The binder, a nanobody, covered an arginine-rich surface of dTTP/UTP pyrophosphatase from an unclassified Caldilineaceae bacterium, made up of a helix near the C-terminus and neighbouring loops. All structures and binding outcomes here were computed, and none was measured experimentally.

Target: MNTPPMTSDTTSRGGILVLASASPRRQAFLRALGLPVHLHPANVDESPLPNETPDCMTLRLASLKAETARRDLPSEPPAEPALLLGLDTTVVHAGDILGKPKDTLEAESFLRRLRTGPHEVCTGYCLINLQTGRRRTGVHVSRLTMRNYTDAEIDRYVQIGDPFDKAGGYALQDRDFNPVARLDGCAASVMGMPVHDLLHLLRDEAGWPVSRDFGAVCVRLTGRACCQTS

Starting nanobody: QVQLQESGGGLVQAGGSLRLSCAASGTTISRYGMGWYRQAPGKQREWVAGIDSGGKTAYADFVKGRFTISRDNAKNTVFLQMNSLKPEDTAVYYCNRLGLDELDESAPWGKGTQVTVSS

Folding the sequences together gives this model.
Amino acid sequence: MNTPPMTSDTTSRGGILVLASASPRRQAFLRALGLPVHLHPANVDESPLPNETPDCMTLRLASLKAETARRDLPSEPPAEPALLLGLDTTVVHAGDILGKPKDTLEAESFLRRLRTGPHEVCTGYCLINLQTGRRRTGVHVSRLTMRNYTDAEIDRYVQIGDPFDKAGGYALQDRDFNPVARLDGCAASVMGMPVHDLLHLLRDEAGWPVSRDFGAVCVRLTGRACCQTS
Amino acid sequence: QVQLQESGGGLVQAGGSLRLSCAASGTTISRYGMGWYRQAPGKQREWVAGIDSGGKTAYADFVKGRFTISRDNAKNTVFLQMNSLKPEDTAVYYCNRLGLDELDESAPWGKGTQVTVSS
């Protein structure tokens, strides 16, 4: 069993952020913000509980991923600030959770369904302070409306765009497909990292400053300025 | 097939100005965030500036206050006005859509345009 180090001479001086996710997009956001990221993905049962609402499931799964990763870490509180972040992103249409499509037919079915009306993308987070045991949680919800893309566009995207590792069968920033017409919310959160919410929590828990140019990171990585607030 | 053609580079003295252009074909850029990137010899490509589809802009810290990105969607073109140039700005400059991994060589990168700033 490979236990990740809590401190590393090559990556951090004064703290570490353990990310309980294998998502390259989540890593990219945290690295672009200059955060001292160490990966420790957690595999958990992502099945919904009976009568569970999507926002409750998203929060529960984010928390479960954080706690599962925590069990692999040393139990003694570290001497330096150390935070553990679990995340879960869920696509919801008409009350139904749309997971990662199992095959081509399901991917096409999701994309045909999603163009019929608005849907929501929920990203839940659980931040554990490894020095104190304190937990901070929340869920960010964005509302999306798709373009009226054609069946031919769907077929091409499913063949080329690799939809199978993405909830709802699509990527916000796909080069050719570009399926989203309107986004009310936060593009970074839709991509799995609610940057604005998390930066304030990271400052509160570890004293890490909120970068004045976090909006630049959002524009760079999402192509959208929606994370900047007045 | 997406093609990007950068132009407007050249040799300029420190403190000088250049205006770069990026003409796109094979795609309509109006629905995308667009960006400028640069790569100095022996270094990795790095993001310089971005502009979203609605015209809001963002800049890397090392160019803040000196560079201005803009777009003309009718001409399918993105621009970078570079003022107060420093020798450290010497690089090949590229445009592309935002949200790309700077190291992803499979993306449709153009040939770039060389900017050389002498002291």

Numbering runs sequentially along each chain, without an antibody scheme. The target's helix presented A216, V219 and R220, followed by a loop of G223, R224 and A225. Other loops supplied R147, R175 and N178. All edits were to the binder.

## Trial 1: Y32→H/D52→H/S106→Y

Y32 in CDR1 hydrogen-bonded to the backbone of target R175 and lay against N178. D52 in CDR2 rested on R224 and hydrogen-bonded to the A225 backbone, while S106 in CDR3 grazed R175. Predicted affinity fell sharply, and the complex could not be modelled reliably. Disrupting both hydrogen bonds may have been responsible, but no edit was isolated.

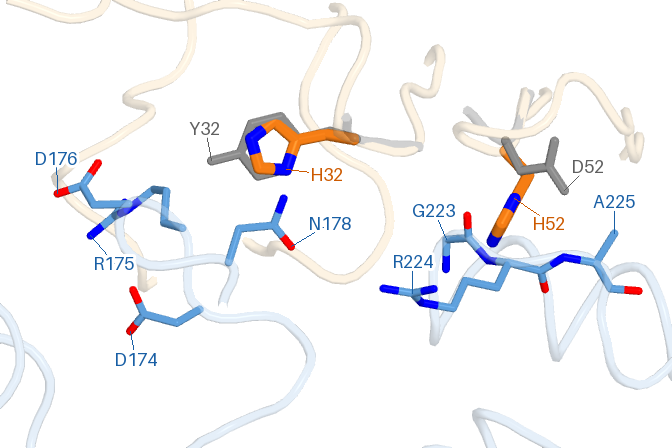
D52→H and Y32→H laid onto the earlier pose near target R175, N178, R224 and A225, with old side chains gray, new ones orange and target residues blue. The close-ups each come from a single predicted structure, whose polar contacts are dashed; only those that persist from model to model count as bonds in the text.

## Trial 2: R31→Y

R31 in CDR1 lay against target R147, despite their shared positive charge. With tyrosine there, predicted affinity fell. Y31 only brushed N178, so the loss of contact may have outweighed any relief from repulsion.

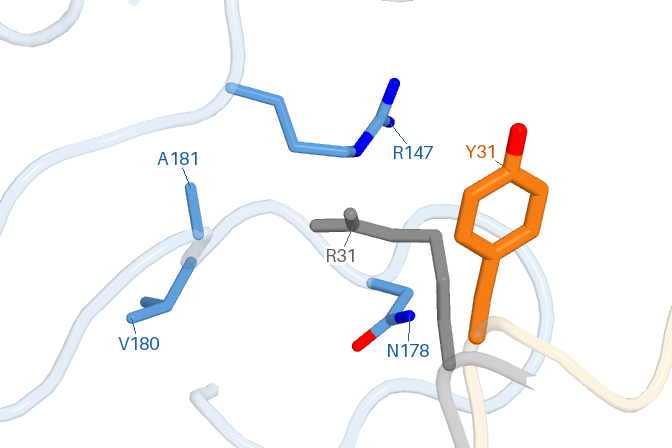
R31→Y with target R147, N178, V180 and A181.

## Trial 3: G33→S/D52→R/L98→F

G33 in CDR1 skimmed target G223, D52 held R224 and A225, and L98 in CDR3 sat on V219 and G223. A large fall in predicted affinity followed, with no dependable pose. All three side chains grew around the end of the helix, so crowding was plausible, as was repulsion between R52 and target R224.

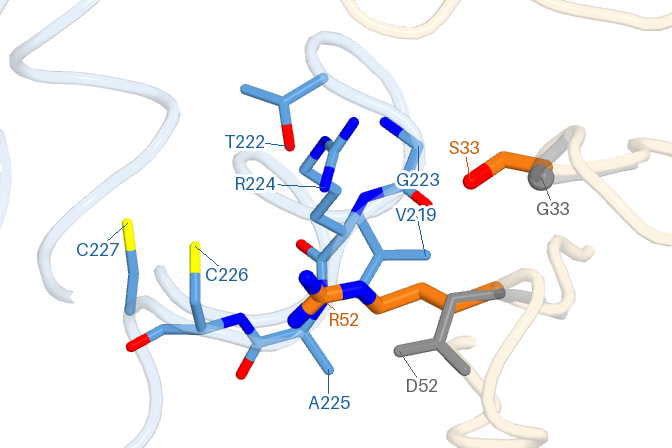
D52→R and G33→S laid onto the earlier pose beside target V219, G223, R224 and A225.

## Trial 4: R31→H/S106→R/P108→A

R31 touched target R147, P108 in CDR3 leaned on R175, and S106 barely reached that same arginine. Predicted affinity was essentially unchanged, and the starting design remained the running best. H31 hydrogen-bonded through its backbone to N178, while R106 and A108 made no consistent contact. The original side chains appeared dispensable, although opposing effects could have cancelled.

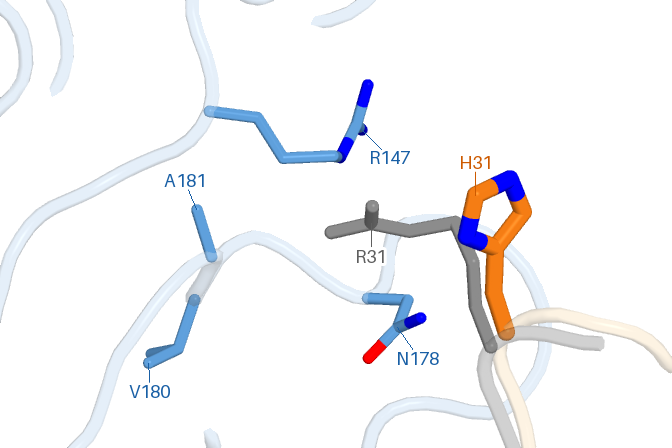
R31→H with target R147 and N178.

## Trial 5: K56→G

K56 in CDR2 rested against target A225. Removing its side chain raised predicted affinity, and the variant became the running best. G56 scarcely touched A225, so the contacts did not explain the gain.

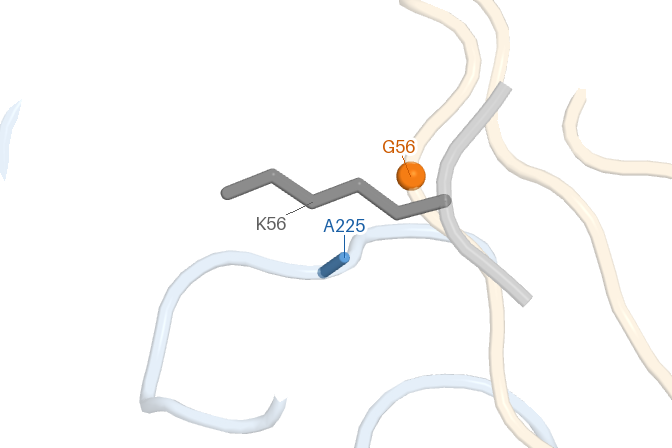
K56→G beside target A225.

## Trial 6: D52→S

D52 lay on target R224 and hydrogen-bonded to the A225 backbone. Predicted affinity fell steeply. S52 kept the R224 contact but lost the hydrogen bond, and framework residue W47 left target A216. Binder S53 gained a backbone hydrogen bond with G223, and G99 one with R25. In this setting, these apparently could not replace the aspartate's hold on the loop.

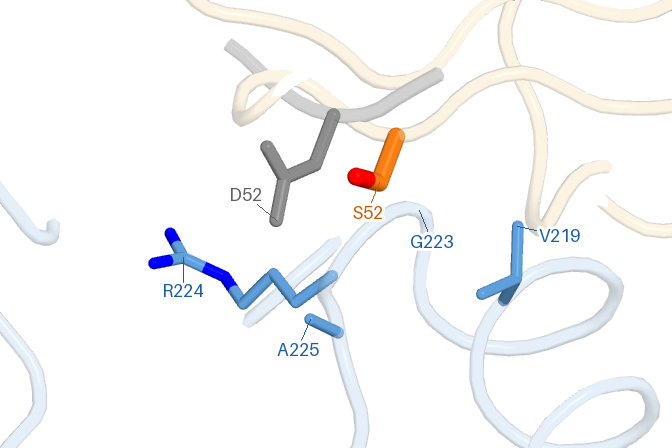
D52→S with target V219, G223, R224 and A225.

## Trial 7: D52→M

The same aspartate, contacting target R224 and A225, was exchanged for methionine. The result was a fall in predicted affinity. M52 spread over V219, G223, R224 and A225 without the hydrogen bond, while binder R31 lost its packing on R147 and a backbone hydrogen bond to N178. Broader nonpolar contact probably compensated only in part.

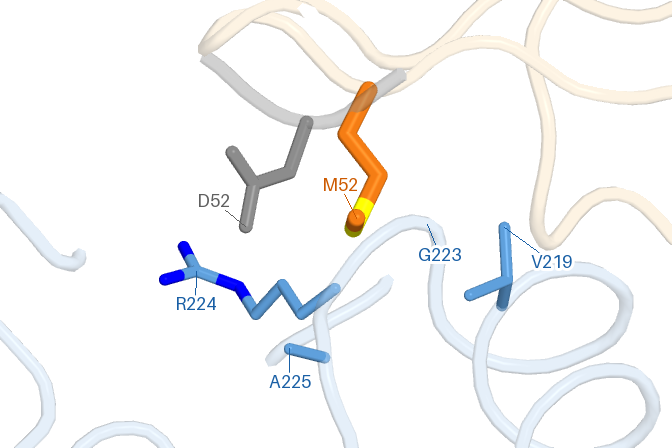
D52→M with target V219, G223, R224 and A225.

## Trial 8: D52→K/Y59→H/L98→I

D52 engaged target R224 and A225, Y59 in CDR2 lightly touched A216, and L98 covered V219 and G223. Predicted affinity dropped far below that of the running best, and the binder could not be placed with confidence. A positive charge beside R224 was a possible cause, inseparable from the other two edits.

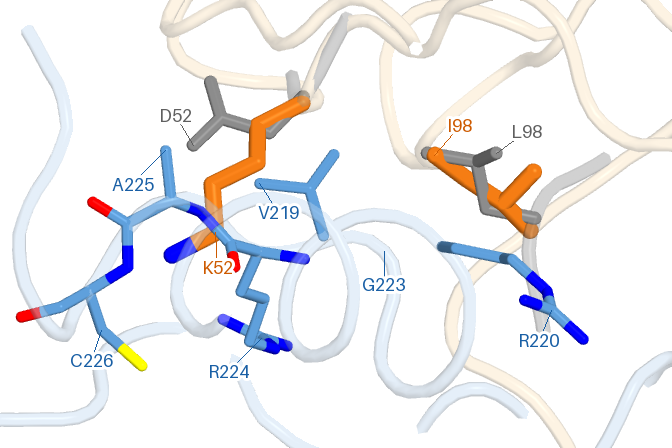
D52→K and L98→I laid onto the earlier pose near target V219, G223, R224 and A225.

## Trial 9: Y32→E/G33→A/D52→G

Y32 and D52 hydrogen-bonded to the backbones of target R175 and A225, respectively, and G33 grazed G223. The combination brought a heavy fall in predicted affinity and no reliable pose. As in trial 1, both bonding side chains were replaced together, which may have loosened the binder from two loops at once.

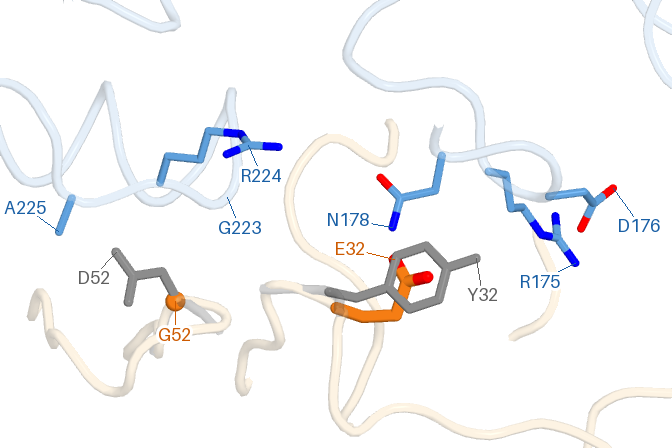
D52→G and Y32→E laid onto the earlier pose near target R175, N178, R224 and A225.

## Trial 10: L103→W

L103 in CDR3 had no persistent contact with the target. Predicted affinity rose with tryptophan, which joined G56 in the running best. The pose shifted, W103 settled against target R25, A28, M191 and L221, and binder D104 formed a salt bridge with R175. The broad indole ring probably reached a largely nonpolar patch that leucine had left unused, and such rings also pack well against arginine.

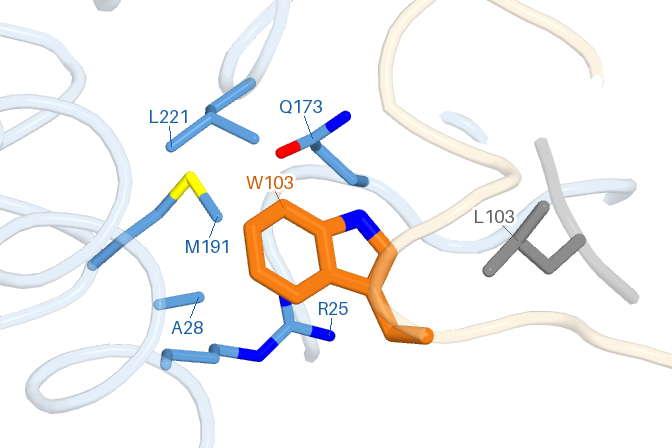
L103→W, with the old binder laid onto the new pose, beside target R25, A28, M191 and L221.

## Trial 11: S53→T

S53 in CDR2 made no lasting target contact. Adding a methyl group lowered predicted affinity. T53 also stayed clear of the target, while binder L100 gained contacts with R25, M191 and L221, and R31 lost its packing on R147. These changes offered no clear explanation.

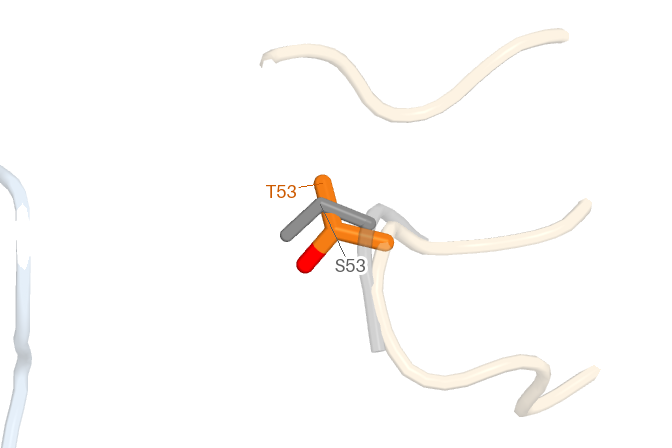
S53→T, with no target residue close enough to be drawn.

## Trial 12: D52→S

D52, still touching target R224 and bonded to A225, was changed to serine with W103 now present. Predicted affinity again fell sharply. S52 retained only R224, and W47 left A216. Binder S53 bonded to the G223 backbone, and R97 to the backbones of Q173 and D174. As in trial 6, the new bonds seemingly did not make up for the lost ones and the lost packing.

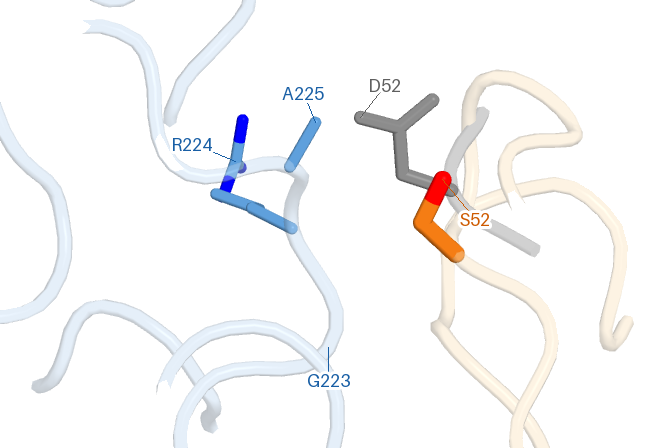
D52→S with target G223, R224 and A225.

## Trial 13: D52→S/G56→K/G99→P

D52 held target R224 and A225, G56 grazed A225, and G99 in CDR3 shared a backbone hydrogen bond with R220. Together the edits raised predicted affinity, and all three entered the running best.

In a shifted pose, S52 touched R224, the restored K56 lay on A225, and P99 nestled against Q173 and T222. Binder S53 bonded to the G223 backbone, while Y32 gained packing and N96 a hydrogen bond with R175. The R31–N178, W47–A216 and D104–R175 binder–target contacts were lost. Proline cannot donate a backbone hydrogen bond, but it may have stiffened CDR3 in a shape that suited S52. Its contribution could not be separated from that of K56.

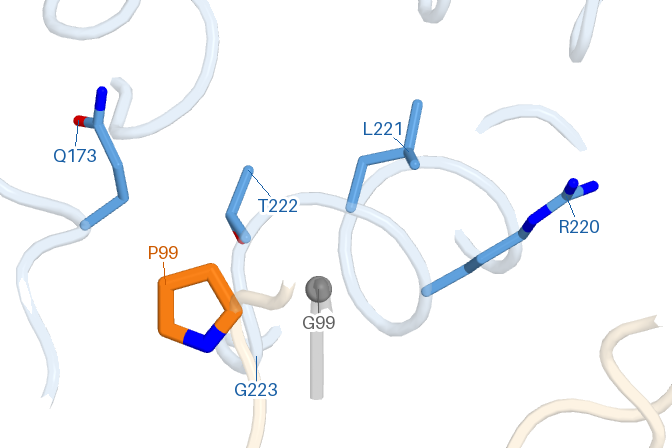
G99→P with target Q173, R220, T222 and G223.

## Trial 14: S52→K/R97→V/L98→F

S52 touched target R224, and L98 touched G223. R97 in CDR3 lay along R175, hydrogen-bonded to it through backbone, and formed a salt bridge with D176. Predicted affinity fell a long way, leaving no trustworthy pose. The loss of that salt bridge, a lysine beside R224 and extra bulk at G223 could each have contributed.

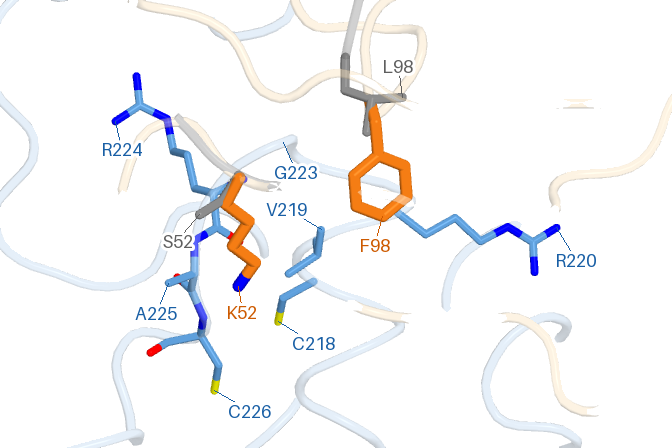
S52→K and L98→F laid onto the earlier pose near target V219, G223, R224 and A225.

## What the predictions favor

The best design came from trial 13 and differed from the start by D52→S/G99→P/L103→W. Its interface was modelled with confidence, and its predicted affinity was far higher.

Final nanobody: QVQLQESGGGLVQAGGSLRLSCAASGTTISRYGMGWYRQAPGKQREWVAGISSGGKTAYADFVKGRFTISRDNAKNTVFLQMNSLKPEDTAVYYCNRLPLDEWDESAPWGKGTQVTVSS

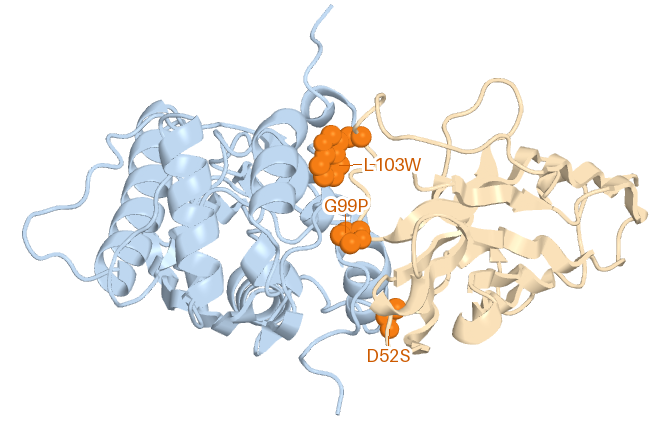
The final complex, with the target pale blue, the binder pale orange and side chains that differ from the start as orange spheres.

The predictions favored a large aromatic at binder position 103, finally seated against target P24, R25 and A28. Acidic D101 and E102 paired with target R25 and R220, while Y32, N96 and R97 gripped the R175 loop. W47, A58, L98 and P99 supplied nonpolar packing along the helix and its end. Of these residues, only W103 was tested alone.

Position 52 depended on context. Aspartate was preferred until serine arrived together with P99 and K56, so those three are best kept as a set. The predictions argued against methionine at 52, tyrosine at 31 and threonine at 53. Basic residues at 52 and replacements of Y32, G33, R97 or L98 also warrant caution, although they fared poorly only in combinations.